Engineer: How does a nanobody grip a site where greasy side chains on helices, strands and a loop are mixed with charged arginines and an aspartate? The target is a FeoA family protein from Cellulomonas.

Target sequence: MDLSSVPTGAFARVLSVDLDEGPRVRLRELGVRPGGELRVTQRGAFGGLVVGVGADRFAVDASTAASIRVAPVVGPAAPAAGPTSPTGSPGGTP

Starting nanobody, numbered sequentially rather than by an antibody scheme: QVQLVESGGGSVQAGGSLRLSCAASGYVSSIYLMGWFRQAPGKEREGVAALNIRRGRTYYADSVKGRFTVSLDNAKNTVYLQMNSLKPEDTALYYCAAKTDKFFPGFVEEFIDYWGQGTQVTVSA

Structure prediction before any mutation:
């Protein structure tokens, strides 16, 4: 799947960053690289979204999101739909 | 510094048209994207339309596609929003927005670099 398919609040693990060298290097410097973990923190206009990696947050457009291939991250025992806020990750609170 | 000044807001009946203008001044060569957000009373600010200044590519929210057109006058550093077939749900305060970051060009409210003061659009039934 790609990053645009990750639900808001969910974590994902990066499989590949299929972008030109400039954007790809910039993302790698922020921790967006194969094996890296990121979180989609909100949606923006025109298919854009905000990505969190550690303490860093940045906004990507739809074409960038479509070029970042990911696998979903599911906790050790997939979190039950608990009392956690619908705005937070099931396995963690931001 | 960049300054953005909106104009062209007003009142119109449903089915009518308005054209908003956003004039950019100051360090305008730094701008990569310009566009429009709107905020209706009691609602969150939402993106409406945007234009990539350097490549001319345009973007629209699904709710306005086919009715609104964004365009650019490079000589005046002015972006226009032509709003046709207006509906009461288009009533909002419309804000011009500009973004300078070409590597992370997501059009997201908290990552906008410059905002205008807003111009009111009111569409009566």
């Amino acid at each position: 799947m790609d990053l645009s398919s990750v639900p808001t609040g969910a974590f994902a693990r990066v499989l590949s960053v299929d972008l030109d060298e400039g954007p790809r290097v910039r993302l790698r410097e922020l921790g967006v690289r194969p094996g890296g973990e990121l979180r989609v923190t909100q949606r923006g206009a025109f298919g854009g979204l905000v990505v969190g990696v550690g303490a860093d947050r940045f906004a990507v457009d739809a074409s960038t999101a479509a070029s970042i291939r990911v696998a979903p991250v599911v906790g050790p025992a997939a979190p039950a739909a608990g009392p956690t806020s619908p705005t937070g990750s099931p396995g963690g609170t931001p | 510094q960049v300054q953005l000044v909106e104009s062209g807001g007003g009142s119109v009946q449903a089915g009518g048209s308005l054209r908003l203008s956003c004039a950019a001044s100051g360090y305008v060569s730094s701008i990569y994207l310009m566009g429009w957000f709107r905020q209706a009373p009691g609602k969150e600010r939402e993106g409406v339309a945007a234009l990539n200044i350097r490549r001319g590519r345009t973007y629209y929210a699904d709710s306005v596609k086919g009715r609104f057109t964004v365009s650019l006058d490079n000589a005046k550093n002015t972006v226009y929003l032509q709003m046709n077939s207006l509906k009461p749900e288009d009533t909002a305060l419309y804000y011009c927005a500009a973004k300078t970051d070409k590597f992370f060009p997501g059009f997201v409210e908290e990552f906008i670099d410059y905002w205008g003061q807003g111009t009111q659009v009111t569409v009566s039934a």

Analyst: It must bury nonpolar surface while accommodating those charges, here mostly using CDR3. All the structures and outcomes that follow are model predictions, untested by experiment.

Engineer: Take G106Y, V108Q and E110Q together. In CDR3, Gly106 makes a backbone hydrogen bond with target Ala59, Val108 touches target Val50 and Ala59, and Glu110 forms a salt bridge with target Arg57.

Analyst: The calculation strongly disfavors this mutant and finds no reliable pose. Crowding, added polarity or the lost charge could each be responsible.

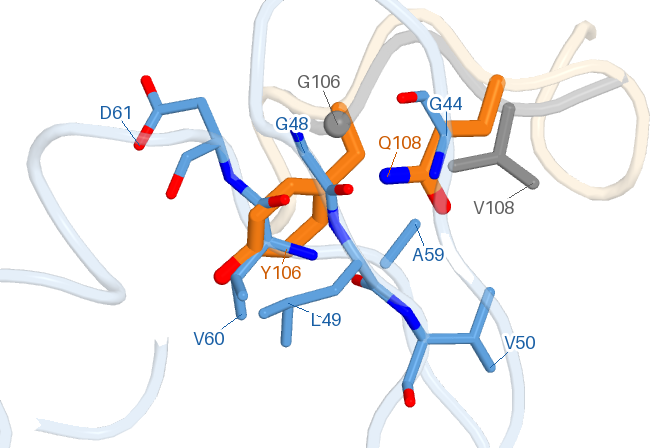
G106Y and V108Q overlaid on the earlier pose near target Val50 and Ala59, with old side chains gray, new ones orange and target residues blue. Each close-up shows one of several predicted models, with close polar atoms joined by dashes; the text follows the consensus of the predictions, so the two can differ.

Engineer: What about F111I? CDR3's Phe111 lies against target strand residues Val50, Arg57, Phe58 and Ala59.

Analyst: A much weaker binder is expected, with no dependable placement. Isoleucine is also hydrophobic, so the ring's breadth and flatness probably matter.

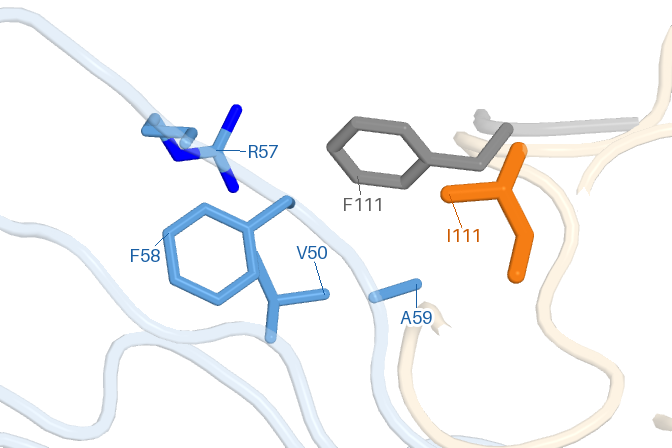
F111I overlaid on the earlier pose beside target Val50, Arg57, Phe58 and Ala59.

Engineer: And Y59F? Tyr59, in CDR2, rests against Phe46 on a target loop.

Analyst: That is predicted to be helpful, and the mutant becomes the incumbent. Phe59 still meets Phe46. The hydroxyl seems dispensable, though the unchanged contact doesn't explain the gain.

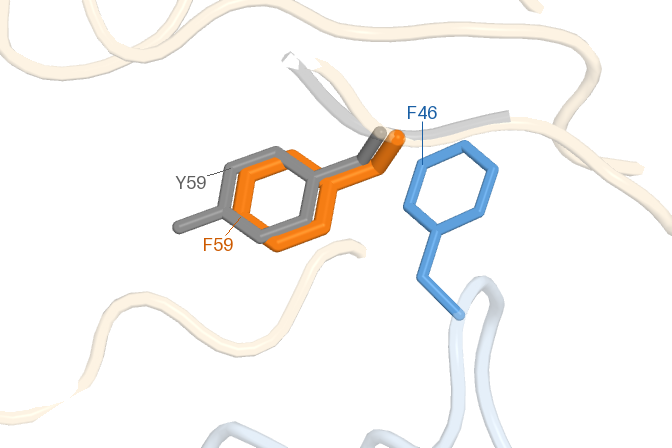
Y59F beside target Phe46.

Engineer: How does N52Y fare? Asn52, in CDR2, has no consistent target contact.

Analyst: The calculation disfavors it. Tyr52 gains a hydrogen bond to target Asp61, but that may not repay the cost of fitting a large ring and stripping water from a carboxylate.

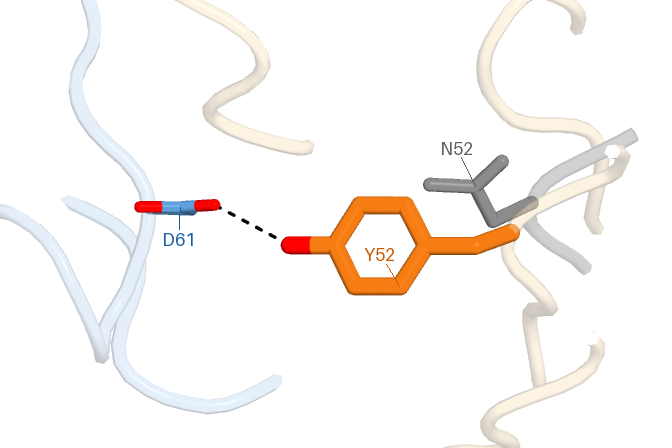
N52Y beside target Asp61.

Engineer: Consider F103Q. In the incumbent, CDR3's Phe103 leans on Arg26 of a target helix.

Analyst: It is predicted to be very harmful, leaving the pose uncertain. A ring can lie along an arginine side chain, and flexible, polar glutamine is probably a poor substitute.

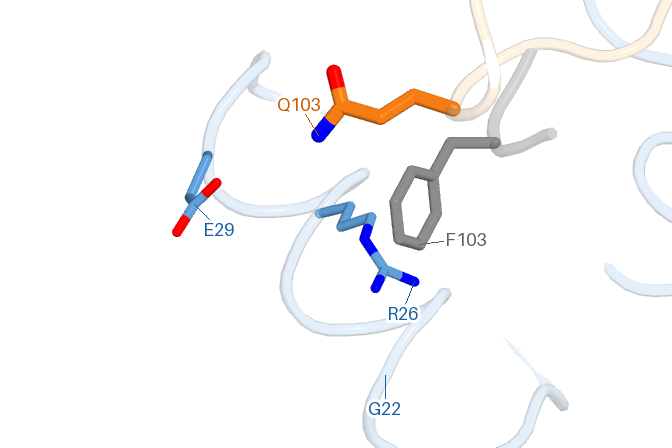
F103Q near target Gly22, Arg26 and Glu29.

Engineer: Suppose we combine F104W, E110D and F111Q. CDR3's Phe104 touches target Arg26, Leu27, Leu30 and Phe58, Glu110 pairs with Arg57, and Phe111 covers the strand patch.

Analyst: That mutant is expected to bind far more weakly and has no credible pose. A larger ring, a shorter acid and a polar replacement arrive together, so their effects can't be separated.

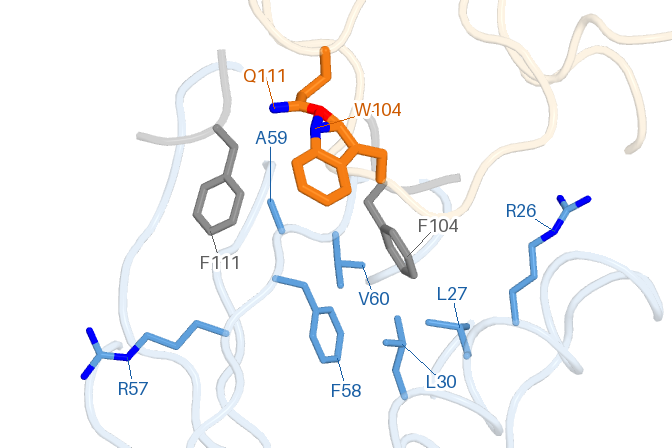
F104W and F111Q near target Arg26, Leu27, Leu30 and Phe58.

Engineer: What of G106L, at the glycine whose backbone bonds to target Ala59?

Analyst: The calculation strongly disfavors it and cannot place the nanobody with confidence. Leucine is probably too bulky so near the target strand.

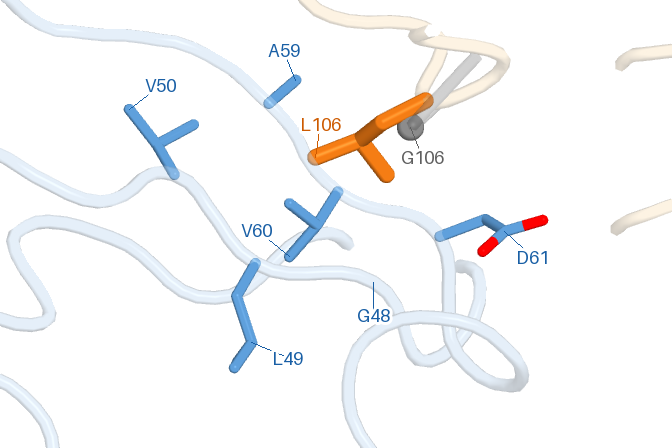
G106L near target Ala59, Val60 and Asp61.

Engineer: And G106A, at that same glycine?

Analyst: This is expected to be a stronger binder, and it takes over as incumbent. Ala106 nestles against target Ala59, Val60 and Asp61, though the backbone hydrogen bond no longer appears. Binder Phe103 gains target Gly22, Phe104 trades Phe58 for Val60 and Thr64, and Pro105 loosens from Asp61. A methyl plausibly fills a space too small for leucine, and may stiffen the loop.

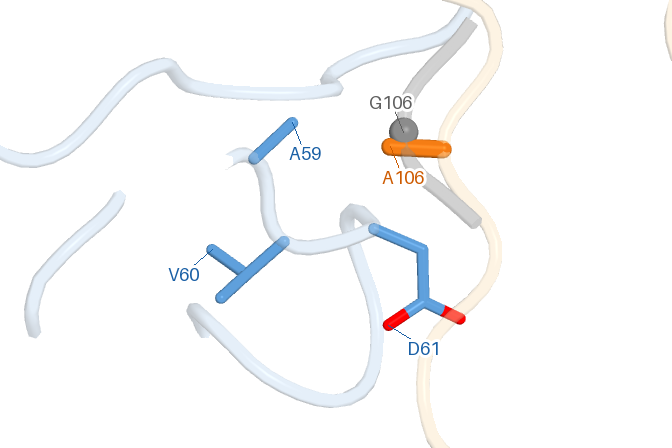
G106A beside target Ala59, Val60 and Asp61.

Engineer: Take F104L, F107V and E110Y. Phe104 now touches target Arg26, Leu27, Leu30, Val60 and Thr64. CDR3's Phe107 contacts target Ala45 and Phe46, with a backbone hydrogen bond to Ala45, and Glu110 pairs with Arg57.

Analyst: The combination is predicted to be very harmful, and no trustworthy pose emerges. Shrinking the rings may leave gaps, and tyrosine cannot keep the salt bridge.

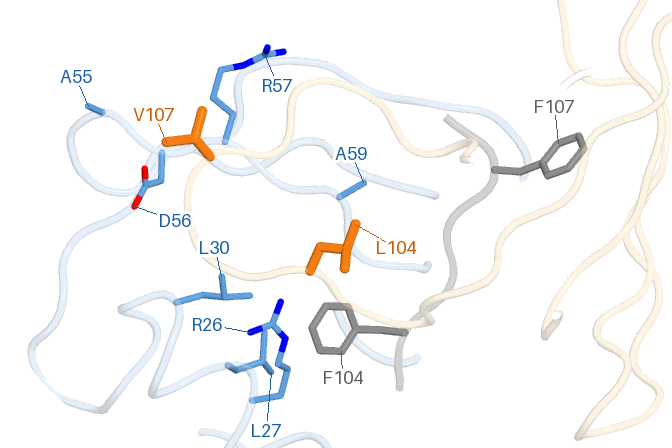
F104L and F107V overlaid on the earlier pose near target Arg26, Leu27, Leu30 and Arg57.

Engineer: How about F104V, V108E and F111G? Phe104 sits against the target helices, Val108 touches target Ala59, and Phe111 covers the strand patch.

Analyst: Much weaker binding is expected, with the pose unresolved. Removing those rings while putting a charge beside nonpolar surface probably undermines the hydrophobic contact.

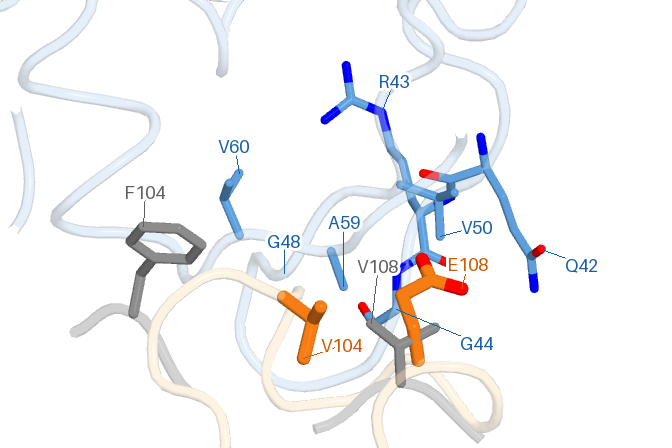
F104V and V108E overlaid on the earlier pose near target Gln42, Val50, Ala59 and Val60.

Engineer: Then A50R, F59V and F107I? Binder Ala50 in CDR2, Phe59 and Phe107 all touch target Phe46.

Analyst: They are heavily disfavored by the calculation, which settles on no pose. Together they likely dismantle the nonpolar cradle around Phe46, though no single mutation can be blamed.

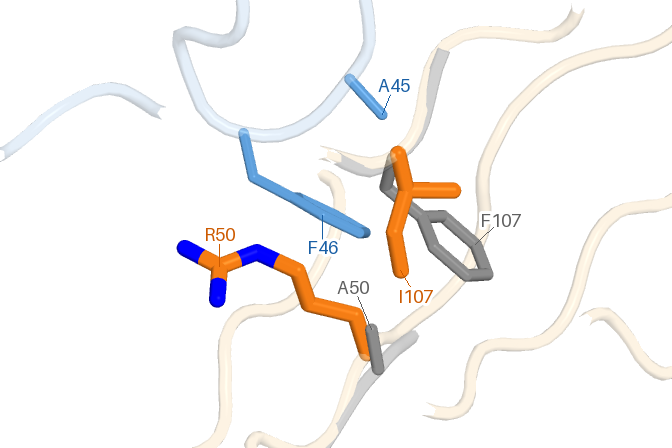
F107I and A50R overlaid on the earlier pose beside target Ala45 and Phe46.

Engineer: What does F104Q do alone, where the ring meets target Arg26, Leu27, Leu30, Val60 and Thr64?

Analyst: It is predicted to be severely harmful, with no convincing placement. This isolates position 104 and suggests that its leucine-lined surroundings suit a ring far better than an amide.

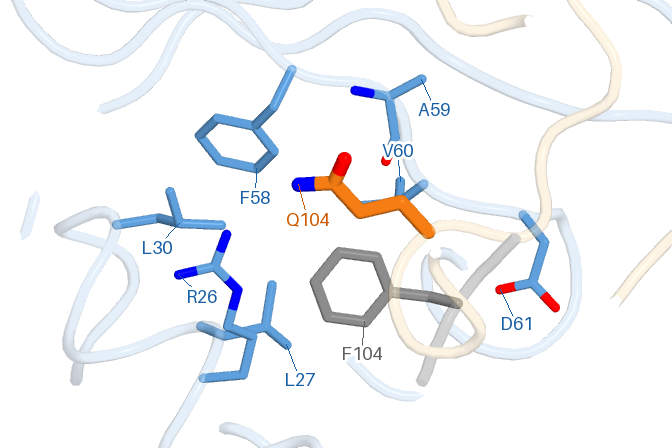
F104Q overlaid on the earlier pose near target Arg26, Leu27, Leu30 and Val60.

Engineer: And V28T? Val28, in CDR1, makes no lasting target contact.

Analyst: The prediction is that it is harmless but offers no gain, so the incumbent stays. Thr28 is similar in shape and also stays clear of the target.

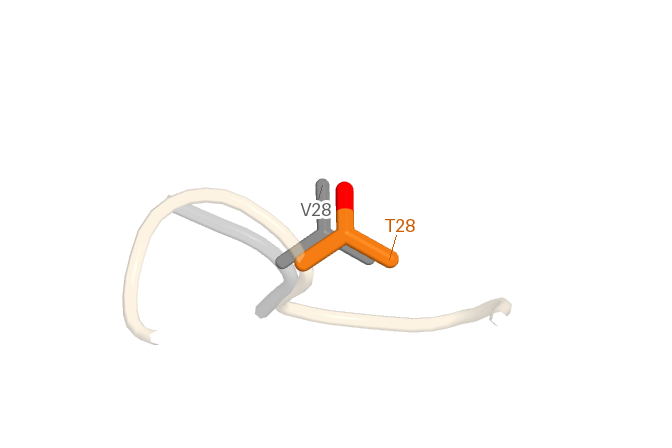
V28T, with no target residue close enough to be drawn.

Engineer: Consider L33A, F59Y and K99V. Leu33 in CDR1 and Lys99 in CDR3 lack steady target contacts, while Phe59 touches target Phe46.

Analyst: The calculation favors this mutant, making it the incumbent. Tyr59 keeps Phe46, and neither Ala33 nor Val99 engages the target. Framework Phe37 replaces Phe107 against target Ala45, although the Phe107 backbone bond remains, and Val108 gains target Gln42 and Gly44. Since phenylalanine was favored at 59 earlier, the other mutations may be helping CDR3 settle, but none is isolated.

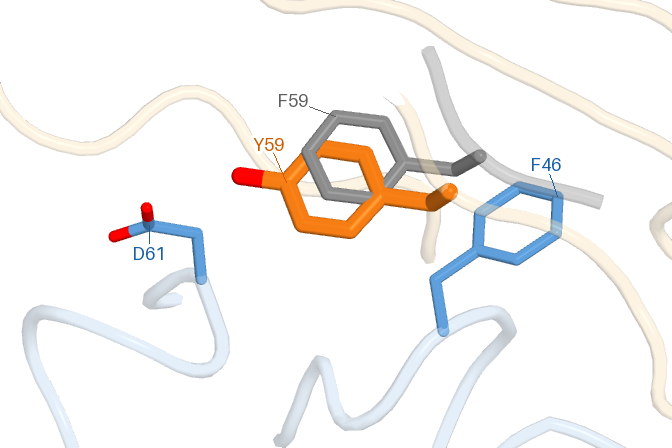
F59Y near target Phe46 and Asp61.

Engineer: What about Y59G, F103Y and P105Y? Tyr59 meets target Phe46, Phe103 touches target Gly22, Pro23 and Arg26, and CDR3's Pro105 only grazes target Asp61.

Analyst: A far weaker binder is expected. Gly59 hardly reaches Phe46, and Tyr103 keeps only Pro23. Tyr105 contacts Asp61 and makes a backbone hydrogen bond to it. Binder Ala106 gains target Gly48 but loses Ala59 and Val60, and Phe37 leaves Ala45. The lost packing apparently outweighs the new bond.

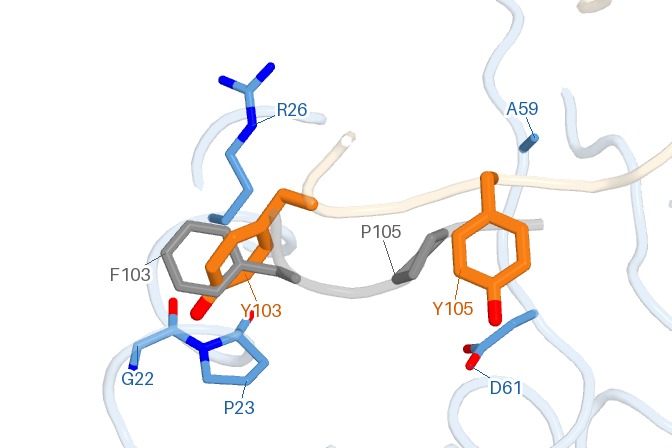
F103Y and P105Y near target Gly22, Pro23, Arg26 and Asp61.

Engineer: Take F103A, P105T and V108Y. Phe103 lies on the target helix, Pro105 brushes Asp61, and Val108 touches target Gln42, Gly44, Leu49, Val50 and Ala59.

Analyst: These are predicted to be very harmful together, and the pose becomes unreliable. Losing a ring, loosening the loop or overfilling valine's niche could each contribute.

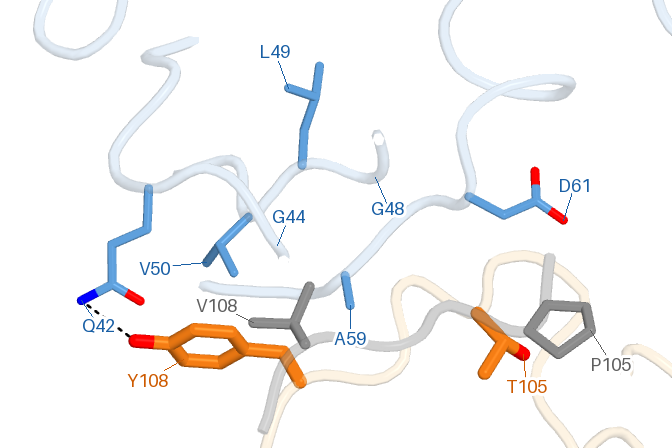
V108Y and P105T near target Gln42, Val50, Ala59 and Asp61.

Engineer: And A106S, V108P and F111M? Ala106 touches target Ala59, Val60 and Asp61, Val108 fills its niche, and Phe111 covers the strand patch.

Analyst: The calculation strongly disfavors them and yields no secure pose. Serine adds polarity, proline constrains the backbone and methionine lacks a flat face, but their shares are unknown.

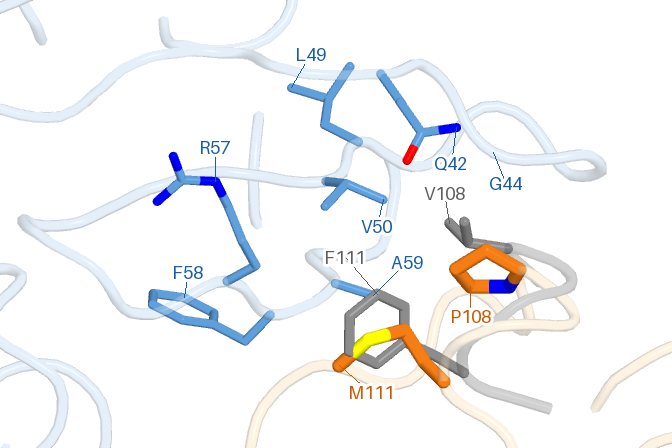
F111M and V108P near target Val50, Arg57, Phe58 and Ala59.

Engineer: Which design comes out best overall?

Analyst: The one carrying L33A, K99V and G106A, with position 59 back to tyrosine. It has a confidently modelled interface and is expected to be a much stronger binder than the start.

Its sequence: QVQLVESGGGSVQAGGSLRLSCAASGYVSSIYAMGWFRQAPGKEREGVAALNIRRGRTYYADSVKGRFTVSLDNAKNTVYLQMNSLKPEDTALYYCAAVTDKFFPAFVEEFIDYWGQGTQVTVSA

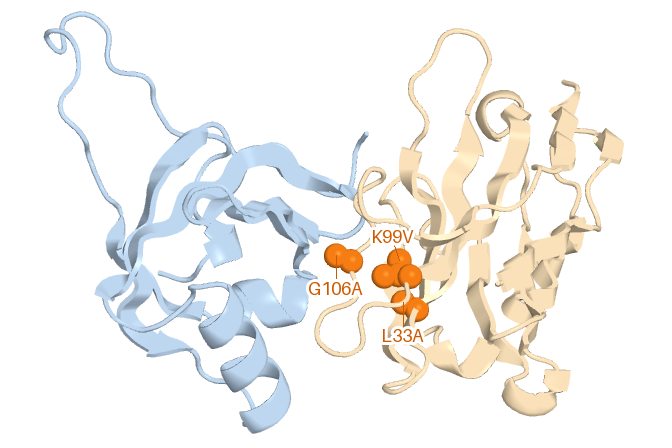
The final complex, with the target pale blue, the binder pale orange and side chains that differ from the start as orange spheres.

Engineer: So what does this target want from a binder?

Analyst: The predictions favor an aromatic CDR3, with Phe103 against the target helix at Arg26, Phe104 by Leu27 and Leu30, and Phe111 across Val50, Arg57, Phe58 and Ala59. At 106 they favor alanine, seemingly just large enough to meet the target.

Target Phe46 is cradled by binder Ala50, Phe107 and a ring at 59. Binder Val108 fits against the strands, and Glu110 pairs with target Arg57. Ala50, Phe107, Val108 and Glu110 change only in combinations, so their individual importance is less certain.

The predictions argue against glutamine at 103 or 104, isoleucine at 111, leucine-sized bulk at 106, and assuming that a new hydrogen bond to target Asp61 will pay for itself.